# Editing a nanobody against a Euzebya ATPase domain

The starting design was a nanobody modelled against helices and loops of an Orc1-like AAA ATPase domain-containing protein from Euzebya.

Target sequence: MTPFVGRRREVDALTARAVAGLDGESGVVVVAGPPGIGKSTLVDVVLAPLRSRDPIEVRHAHPDVPGWGLAALRGLIPPALVPPAPHIVVLEDLERLPLPALLALPEAVEGVRAARLLVIAQLCTTEDTPAAVHRMLEDPRLEVTRLRPLSSRDVEEMVVSAGLGAPGGRVSRAVQRATDGNPGLVRALVDTLVAEGAAS

Starting nanobody: EVQLVESGGGVVQPGGSLRLSCAASGSFDSINLMAWYRQAPGKQRELVALITGDGSISSADSVKGRFTISRVNAKDTVYLQMNSLRPEDTALYYCYMAAYGGSSLKPYWGQGTLVTVSS

In silico complex, binder last:
Amino acid sequence: MTPFVGRRREVDALTARAVAGLDGESGVVVVAGPPGIGKSTLVDVVLAPLRSRDPIEVRHAHPDVPGWGLAALRGLIPPALVPPAPHIVVLEDLERLPLPALLALPEAVEGVRAARLLVIAQLCTTEDTPAAVHRMLEDPRLEVTRLRPLSSRDVEEMVVSAGLGAPGGRVSRAVQRATDGNPGLVRALVDTLVAEGAAS
Amino acid sequence: EVQLVESGGGVVQPGGSLRLSCAASGSFDSINLMAWYRQAPGKQRELVALITGDGSISSADSVKGRFTISRVNAKDTVYLQMNSLRPEDTALYYCYMAAYGGSSLKPYWGQGTLVTVSS
């Protein structure tokens, strides 16, 4: 079992928000960040203790979804259901939507509230992400969390937990320099180093 | 190491009350949340009630108005006050805690305490 490292503020904030969502505080939360930054891991860690209370629906954006704007988003968000109904819907891979559909996300908020849902949407951003998407993320109808790289202390904890030296050691500093705190890169590099150590 | 110790289970008649307690011990920094789960024979484990580190609570619809979760601020102890008990509340009740040690968030489970509501 691999412990979840870092993100204490984001984990605690999203946990409180998800708990409020289970009690009817609807809305749209967007977790945004580059590939490997840990968006899905954060959401999974937060939702793991909650899954057995109510079903949590996971939907994936698909690049071939026909339609534009709100119509495409309605296909991803289930209609309000008579009990038992999900209180939380996770939307993954939103960057795969056609741009007009993605930019309509703030307009979906009223329908999400009418359905008494909390939507937790994951959006991968890169250097190629259009400026219009970044402007959309500033819309006050969305509750946006932008994930940043792990701190050097968090990287050190991942390295030390894997058995790759003492706190403050050279391996931890080398991993930090090579990955710039990207959790996906840290995990990949740490796994490689563990495998090489086991092979020796 | 962190341990969760439940107590307060037992046999009670329908309409009766029990109070479960769970004490966390060991070395940890802070609590993300504590919760009570239950598992009846042949069924999946389900969340009954939770309390976050900042004191927010939520309960399953099936126990709202009957069960109350609370936490003692000076100790890492959580309680479940169970009132108006019904035969369908018969289950093994587990304490759960998600807590930080340094930067790591880890889940912890108790061994469970049995509640039997005789019909």

All structures were computed, and each edit's effect was inferred from those predictions rather than measured. Numbering runs sequentially along each chain, without an antibody scheme.

The binder's CDR3 paired its backbone with target Phe4 and Gly6 and hydrogen-bonded to the acidic Asp154 and Glu157. CDR1 met target Arg8, Asp12 and Thr15, CDR2 covered target Val19, and the framework lay against the target stretch from Pro49 to Arg53. Each candidate was made from, and compared with, the best design so far, called the template.

## 1. Y100W

Binder Tyr100, in CDR3, lay against target Arg8 and Asp12, hydrogen-bonding to Asp12 and the Arg8 backbone. With tryptophan, predicted affinity increased, and this candidate became the template. Trp100 lost the backbone bond but kept the other contacts and added target Gly6 and Val11. Its larger ring probably covered this patch more fully.

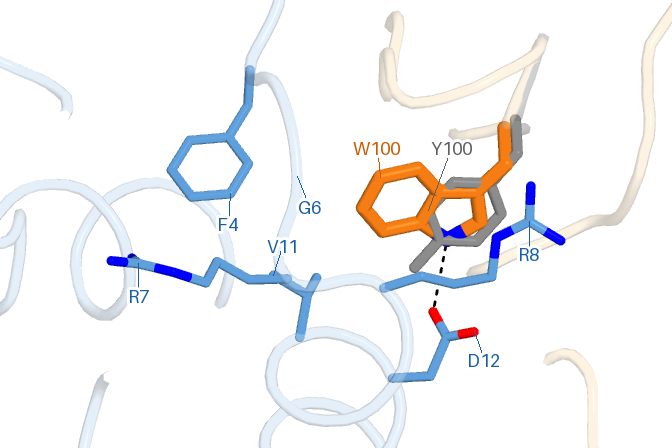
Y100W beside target Gly6, Arg8, Val11 and Asp12, with the old side chain gray, the new one orange and target residues blue. Each close-up shows one of several predicted models, with close polar atoms joined by dashes; only those that persist from model to model count as bonds in the text.

## 2. Y96L and P107S

In CDR3, binder Tyr96 rested on target Pro49, and binder Pro107 on target Met1. The pair was predicted to be harmless but brought no gain, so the template stayed. Leu96 only grazed Pro49 and Ser107 made no lasting contact, suggesting that neither original contact was essential.

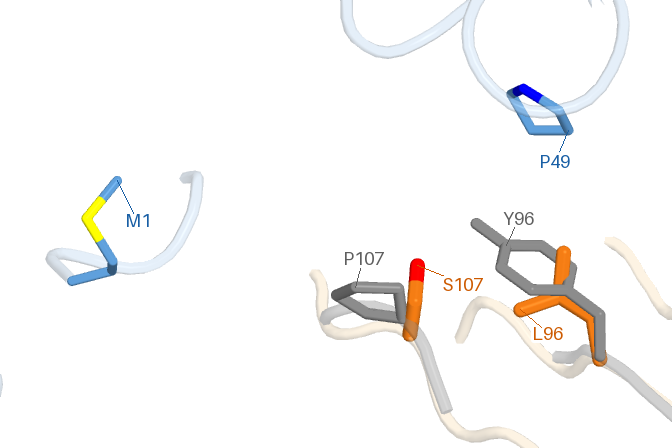
Y96L and P107S with target Pro49 and Met1.

## 3. S30Q and W100D

Binder Ser30, in CDR1, by now only brushed target Arg8, while Trp100 covered the patch around target Val11. Predicted affinity fell sharply, and both edits were dropped. The binder could not be placed reliably, leaving no contacts to interpret. Swapping a broad ring for a negative charge near target Asp12 may have hurt, though the edits were not separated.

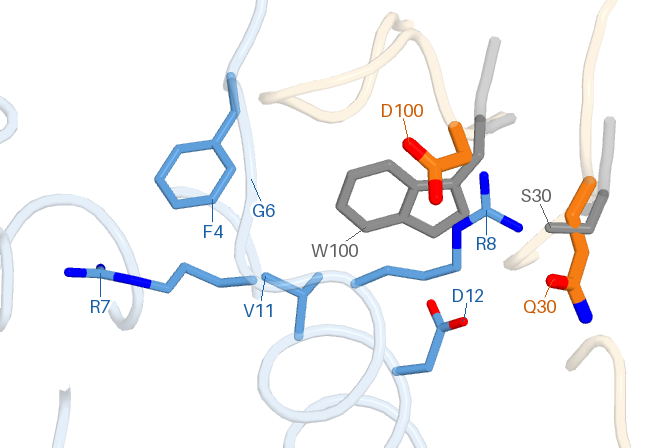
W100D and S30Q laid onto the earlier design's pose, with target Arg8, Val11 and Asp12.

## 4. S56R and P107D

Binder Ser56, in CDR2, scarcely reached target Val19, and binder Pro107 leaned on target Met1. Together the edits were predicted to improve binding, and both entered the template. Arg56 lay across target Val19 and Ala20 and formed a salt bridge with Glu25, while Asp107 only skimmed Met1. Arginine's long, positively tipped chain plausibly suited a nonpolar patch bordered by an acid, but the gain belonged to the pair.

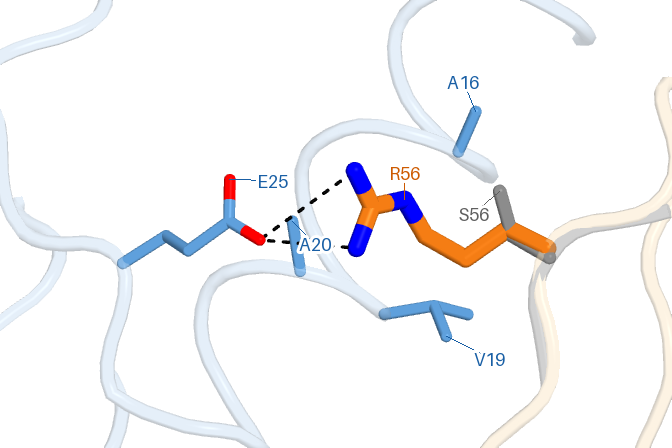
S56R with target Ala16, Val19, Ala20 and Glu25.

## 5. L105F

Binder Leu105, in CDR3, shared a backbone hydrogen bond with target Phe4. Predicted affinity held about level with phenylalanine, so leucine stayed. Phe105 kept the bond and nestled against target Phe4, Val11 and Val45, while binder Trp100 gained packing with target Arg7 and lost it with Asp12. That rearrangement may have offset the added contact.

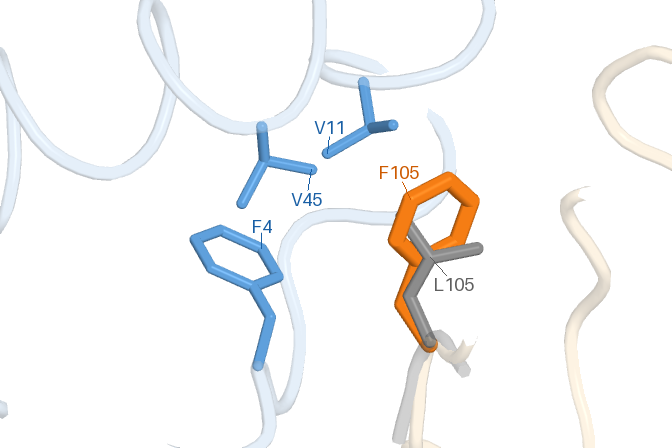
L105F with target Phe4, Val11 and Val45.

## 6. S58T and S103R

Binder Ser58, in CDR2, hydrogen-bonded to target Asp23 and Arg53. Ser103, in CDR3, bonded to target Asp154, Glu157 and the Gly6 backbone. Predicted affinity rose, and both edits were carried forward.

Thr58 exchanged its bonds for packing against target Val19, from which binder Leu50 eased away. Arg103 kept the Gly6 bond, stretched along target Arg153, Asp154 and Glu157, and formed a salt bridge with Asp154. Attraction to the acids may have outweighed repulsion from Arg153, although Thr58 could also have contributed.

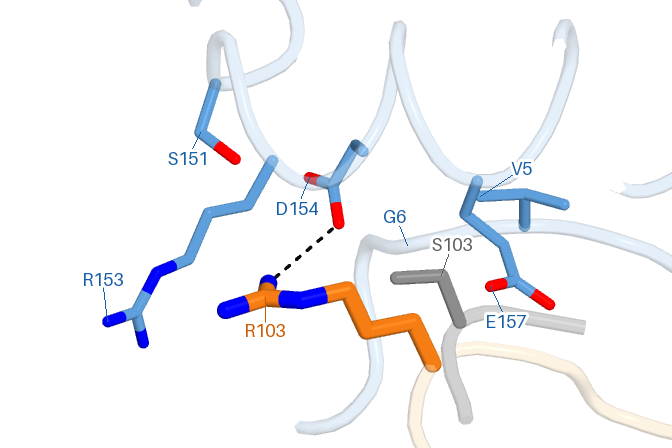
S103R with target Gly6, Arg153, Asp154 and Glu157.

## 7. R56G and S59D

In CDR2, binder Arg56 covered target Ala16, Val19 and Ala20 and paired with Glu25, while the backbone of binder Ser59 bonded to target Arg53. Predicted affinity was essentially unchanged, and the template was retained. Gly56 hardly reached Val19, and Asp59 hardly reached Arg53. The contacts did not explain why these losses were tolerated, a caution against crediting Arg56 alone for the earlier gain.

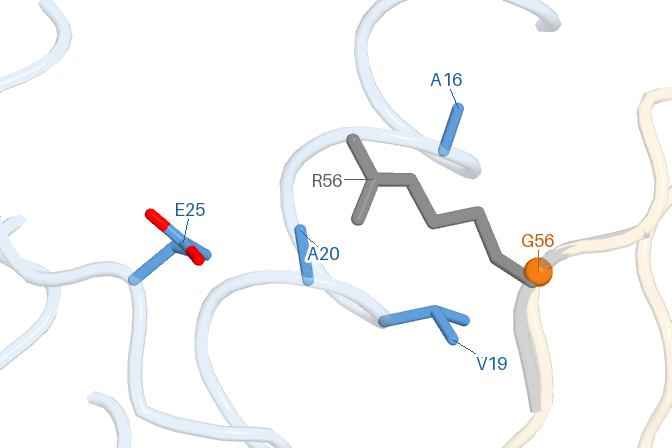
R56G with target Ala16, Val19, Ala20 and Glu25.

## 8. T52Y and K106R

Binder Thr52, in CDR2, sat against target Val19, and Lys106, in CDR3, against target Pro3. The combination was predicted to be very harmful and was discarded. Arg106 still met Pro3, and Tyr52 touched target Thr15 as well as Val19. However, binder Asn32 lost its bond and packing with Thr15, and binder Arg56 lost its packing with Val19. The bulky tyrosine may have crowded its neighbours.

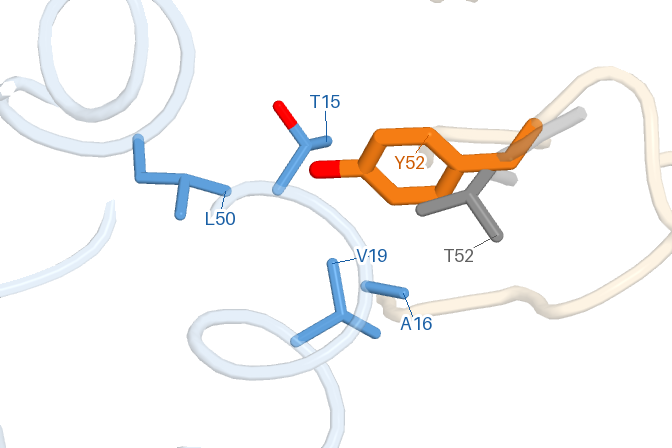
T52Y with target Thr15, Ala16, Val19 and Leu50.

## 9. W100T

Binder Trp100 spanned target Gly6, Arg8, Val11 and Asp12. With threonine, predicted affinity decreased, so tryptophan remained. Thr100 made only glancing contact with Arg8, and binder Ser104 lost its bond to target Glu157, though binder Asp107 gained one to the target Met1 backbone. Threonine was probably too small to cover the patch.

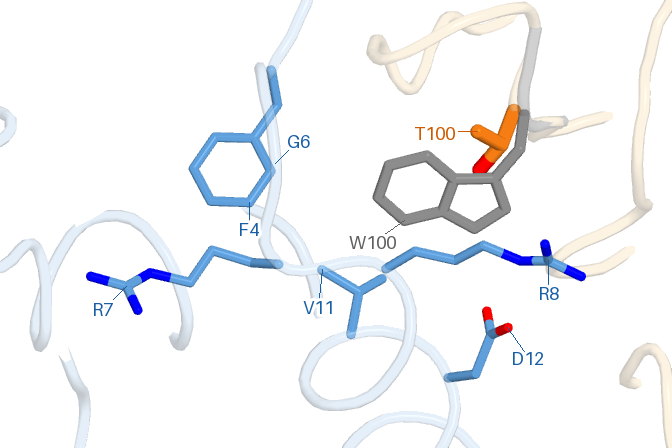
W100T with target Gly6, Arg8, Val11 and Asp12.

## 10. R103W and D107M

Binder Arg103 formed the salt bridge to target Asp154, and binder Asp107 rested on target Met1. These edits were predicted to impair binding, and neither was kept. Trp103 retained the backbone bond and touched target Gly6, Asp154 and Met158, while Met107 just grazed target Val45. Binder Ser104 lost its bond to target Glu157, and binder Lys106 its packing with target Pro3. The missing salt bridge was one plausible cause among several.

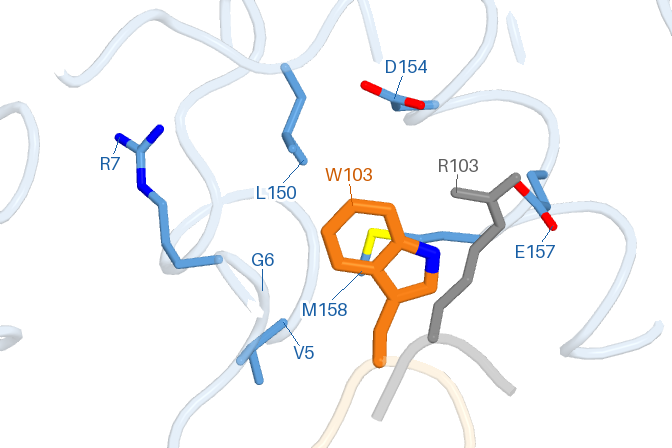
R103W with target Gly6, Asp154, Glu157 and Met158.

## 11. W100Y and D107G

Binder Trp100 lay over target Gly6, Arg8, Val11 and Asp12, and binder Asp107 touched target Met1. Predicted affinity fell, leaving the template in place. Tyr100 packed only against Arg8, and Gly107 scarcely met Met1. Packing also lapsed between binder Asn32 and target Thr15, and between binder Tyr96 and target Pro49. The result fitted the earlier preference for tryptophan over tyrosine, though glycine may have shared the blame.

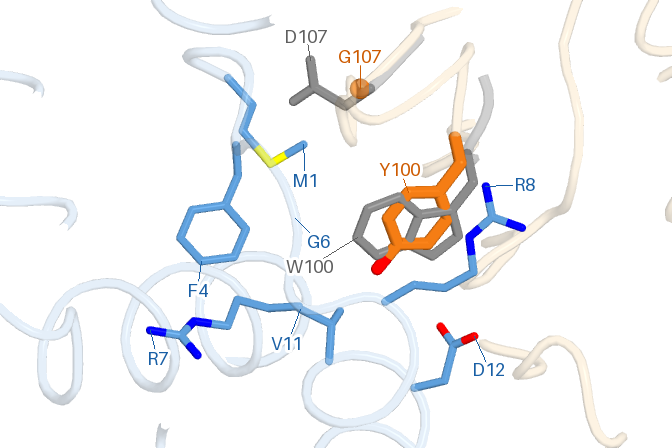
W100Y and D107G with target Met1, Arg8, Val11 and Asp12.

## 12. K106R

Binder Lys106, lying against target Pro3, was now edited alone. The swap was predicted to be harmless, with no benefit, and lysine stayed. Arg106 made the same contact, as might be expected of another long, positive side chain. This pointed to T52Y as the likely source of the large loss in candidate 8.

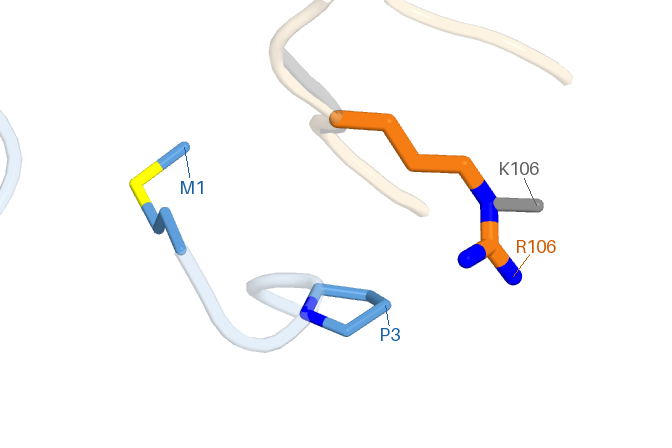
K106R with target Met1 and Pro3.

## 13. R103F

Binder Arg103 ran along target Arg153, Asp154 and Glu157, pairing its charge with Asp154. Phenylalanine was predicted to be harmful and was not adopted. It kept the backbone bond to target Gly6 and touched Asp154, Glu157 and Met158, but could form no salt bridge. Binder Asn32 and Arg56 also lost packing with target Thr15 and Val19, respectively. Aromatic bulk apparently could not replace a positive charge beside these acids.

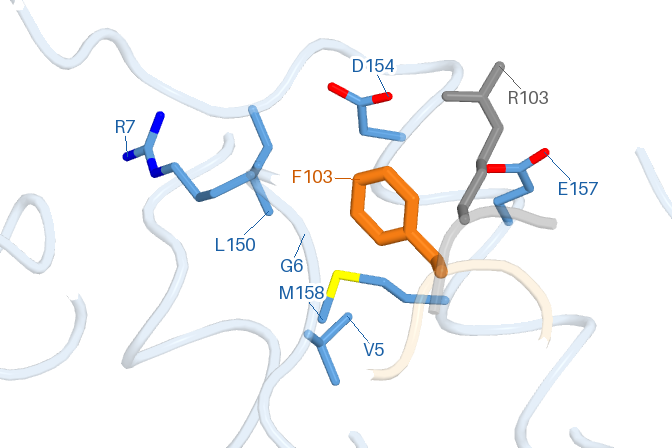
R103F with target Gly6, Asp154, Glu157 and Met158.

## 14. L50Q

Binder Leu50, in CDR2, made only light contact with the target's Val19, Pro49 and Leu50. Predicted affinity decreased steeply, and the edit was rejected. Gln50 still brushed target Val19 and Leu50, so the contacts hardly explained the size of the loss. A polar amide may have been costly in these nonpolar surroundings, or leucine may have supported the binder's own structure.

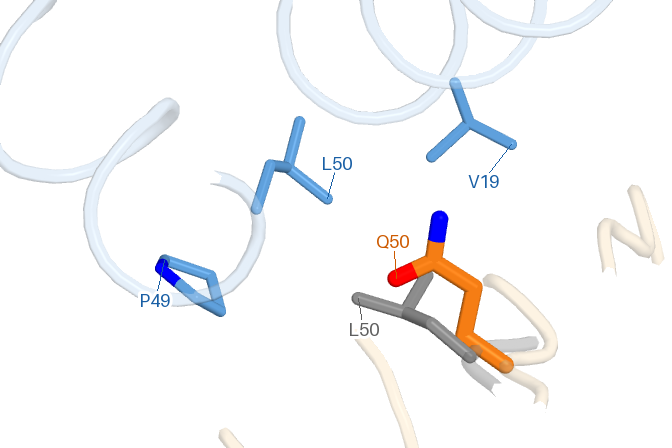
Binder edit L50Q with target Val19, Pro49 and Leu50.

## 15. I57M and W100N

Binder Ile57, in CDR2, skimmed target Val19, while Trp100 covered target Gly6, Arg8, Val11 and Asp12. The pair was predicted to impair binding, and the template stood. Met57 lightly touched target Val19 and Asp23. Asn100 kept the Asp12 hydrogen bond but packed only against Arg8. Among other shifts, binder Leu50 replaced Arg56 against target Val19, and binder Ser104 lost its bond to target Glu157. Reduced coverage at position 100 was again a likely cause, though not isolated here.

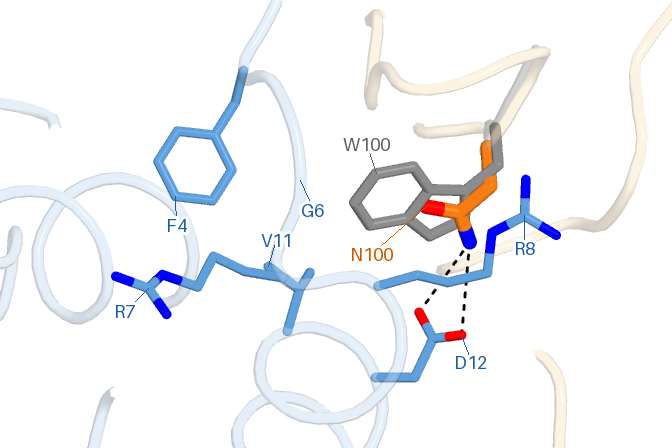
W100N with target Gly6, Arg8, Val11 and Asp12.

## The resulting design

Candidate 6 was the best overall, carrying S56R, S58T, Y100W, S103R and P107D. Its predicted affinity was far above that of the starting design, and its interface was modelled with confidence.

Final nanobody: EVQLVESGGGVVQPGGSLRLSCAASGSFDSINLMAWYRQAPGKQRELVALITGDGRITSADSVKGRFTISRVNAKDTVYLQMNSLRPEDTALYYCYMAAWGGRSLKDYWGQGTLVTVSS

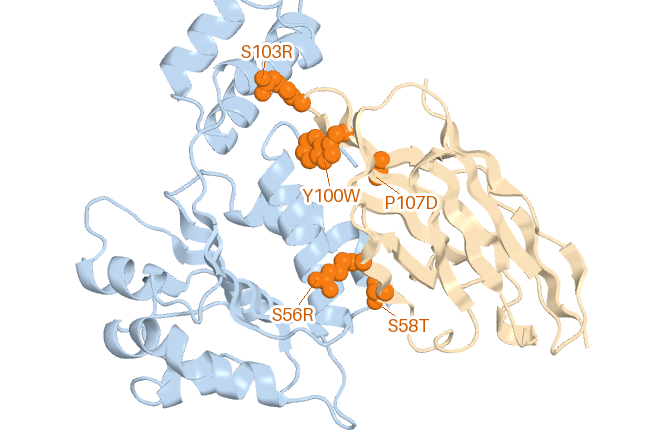
The whole final complex, with the target pale blue, the binder pale orange and side chains that differ from the start as orange spheres.

## What this target wants from a binder

The predictions favored a CDR3 with tryptophan at 100, spread over target Gly6, Arg8, Val11 and Asp12, and arginine at 103, paired with target Asp154. Backbone bonds from binder positions 103 and 105 to target Gly6 and Phe4 persisted across the side chains tried there. Near target Val19, the favored CDR2 had nonpolar Leu50 and compact Thr52.

Binder Arg56, Thr58 and Asp107 arrived in favorable pairs, so their individual worth remained uncertain. Phenylalanine at 105 and arginine at 106 were tolerated without gain. The predictions argued against smaller side chains at 100, uncharged aromatics at 103, polar glutamine at 50 and, most likely, a bulky ring at 52.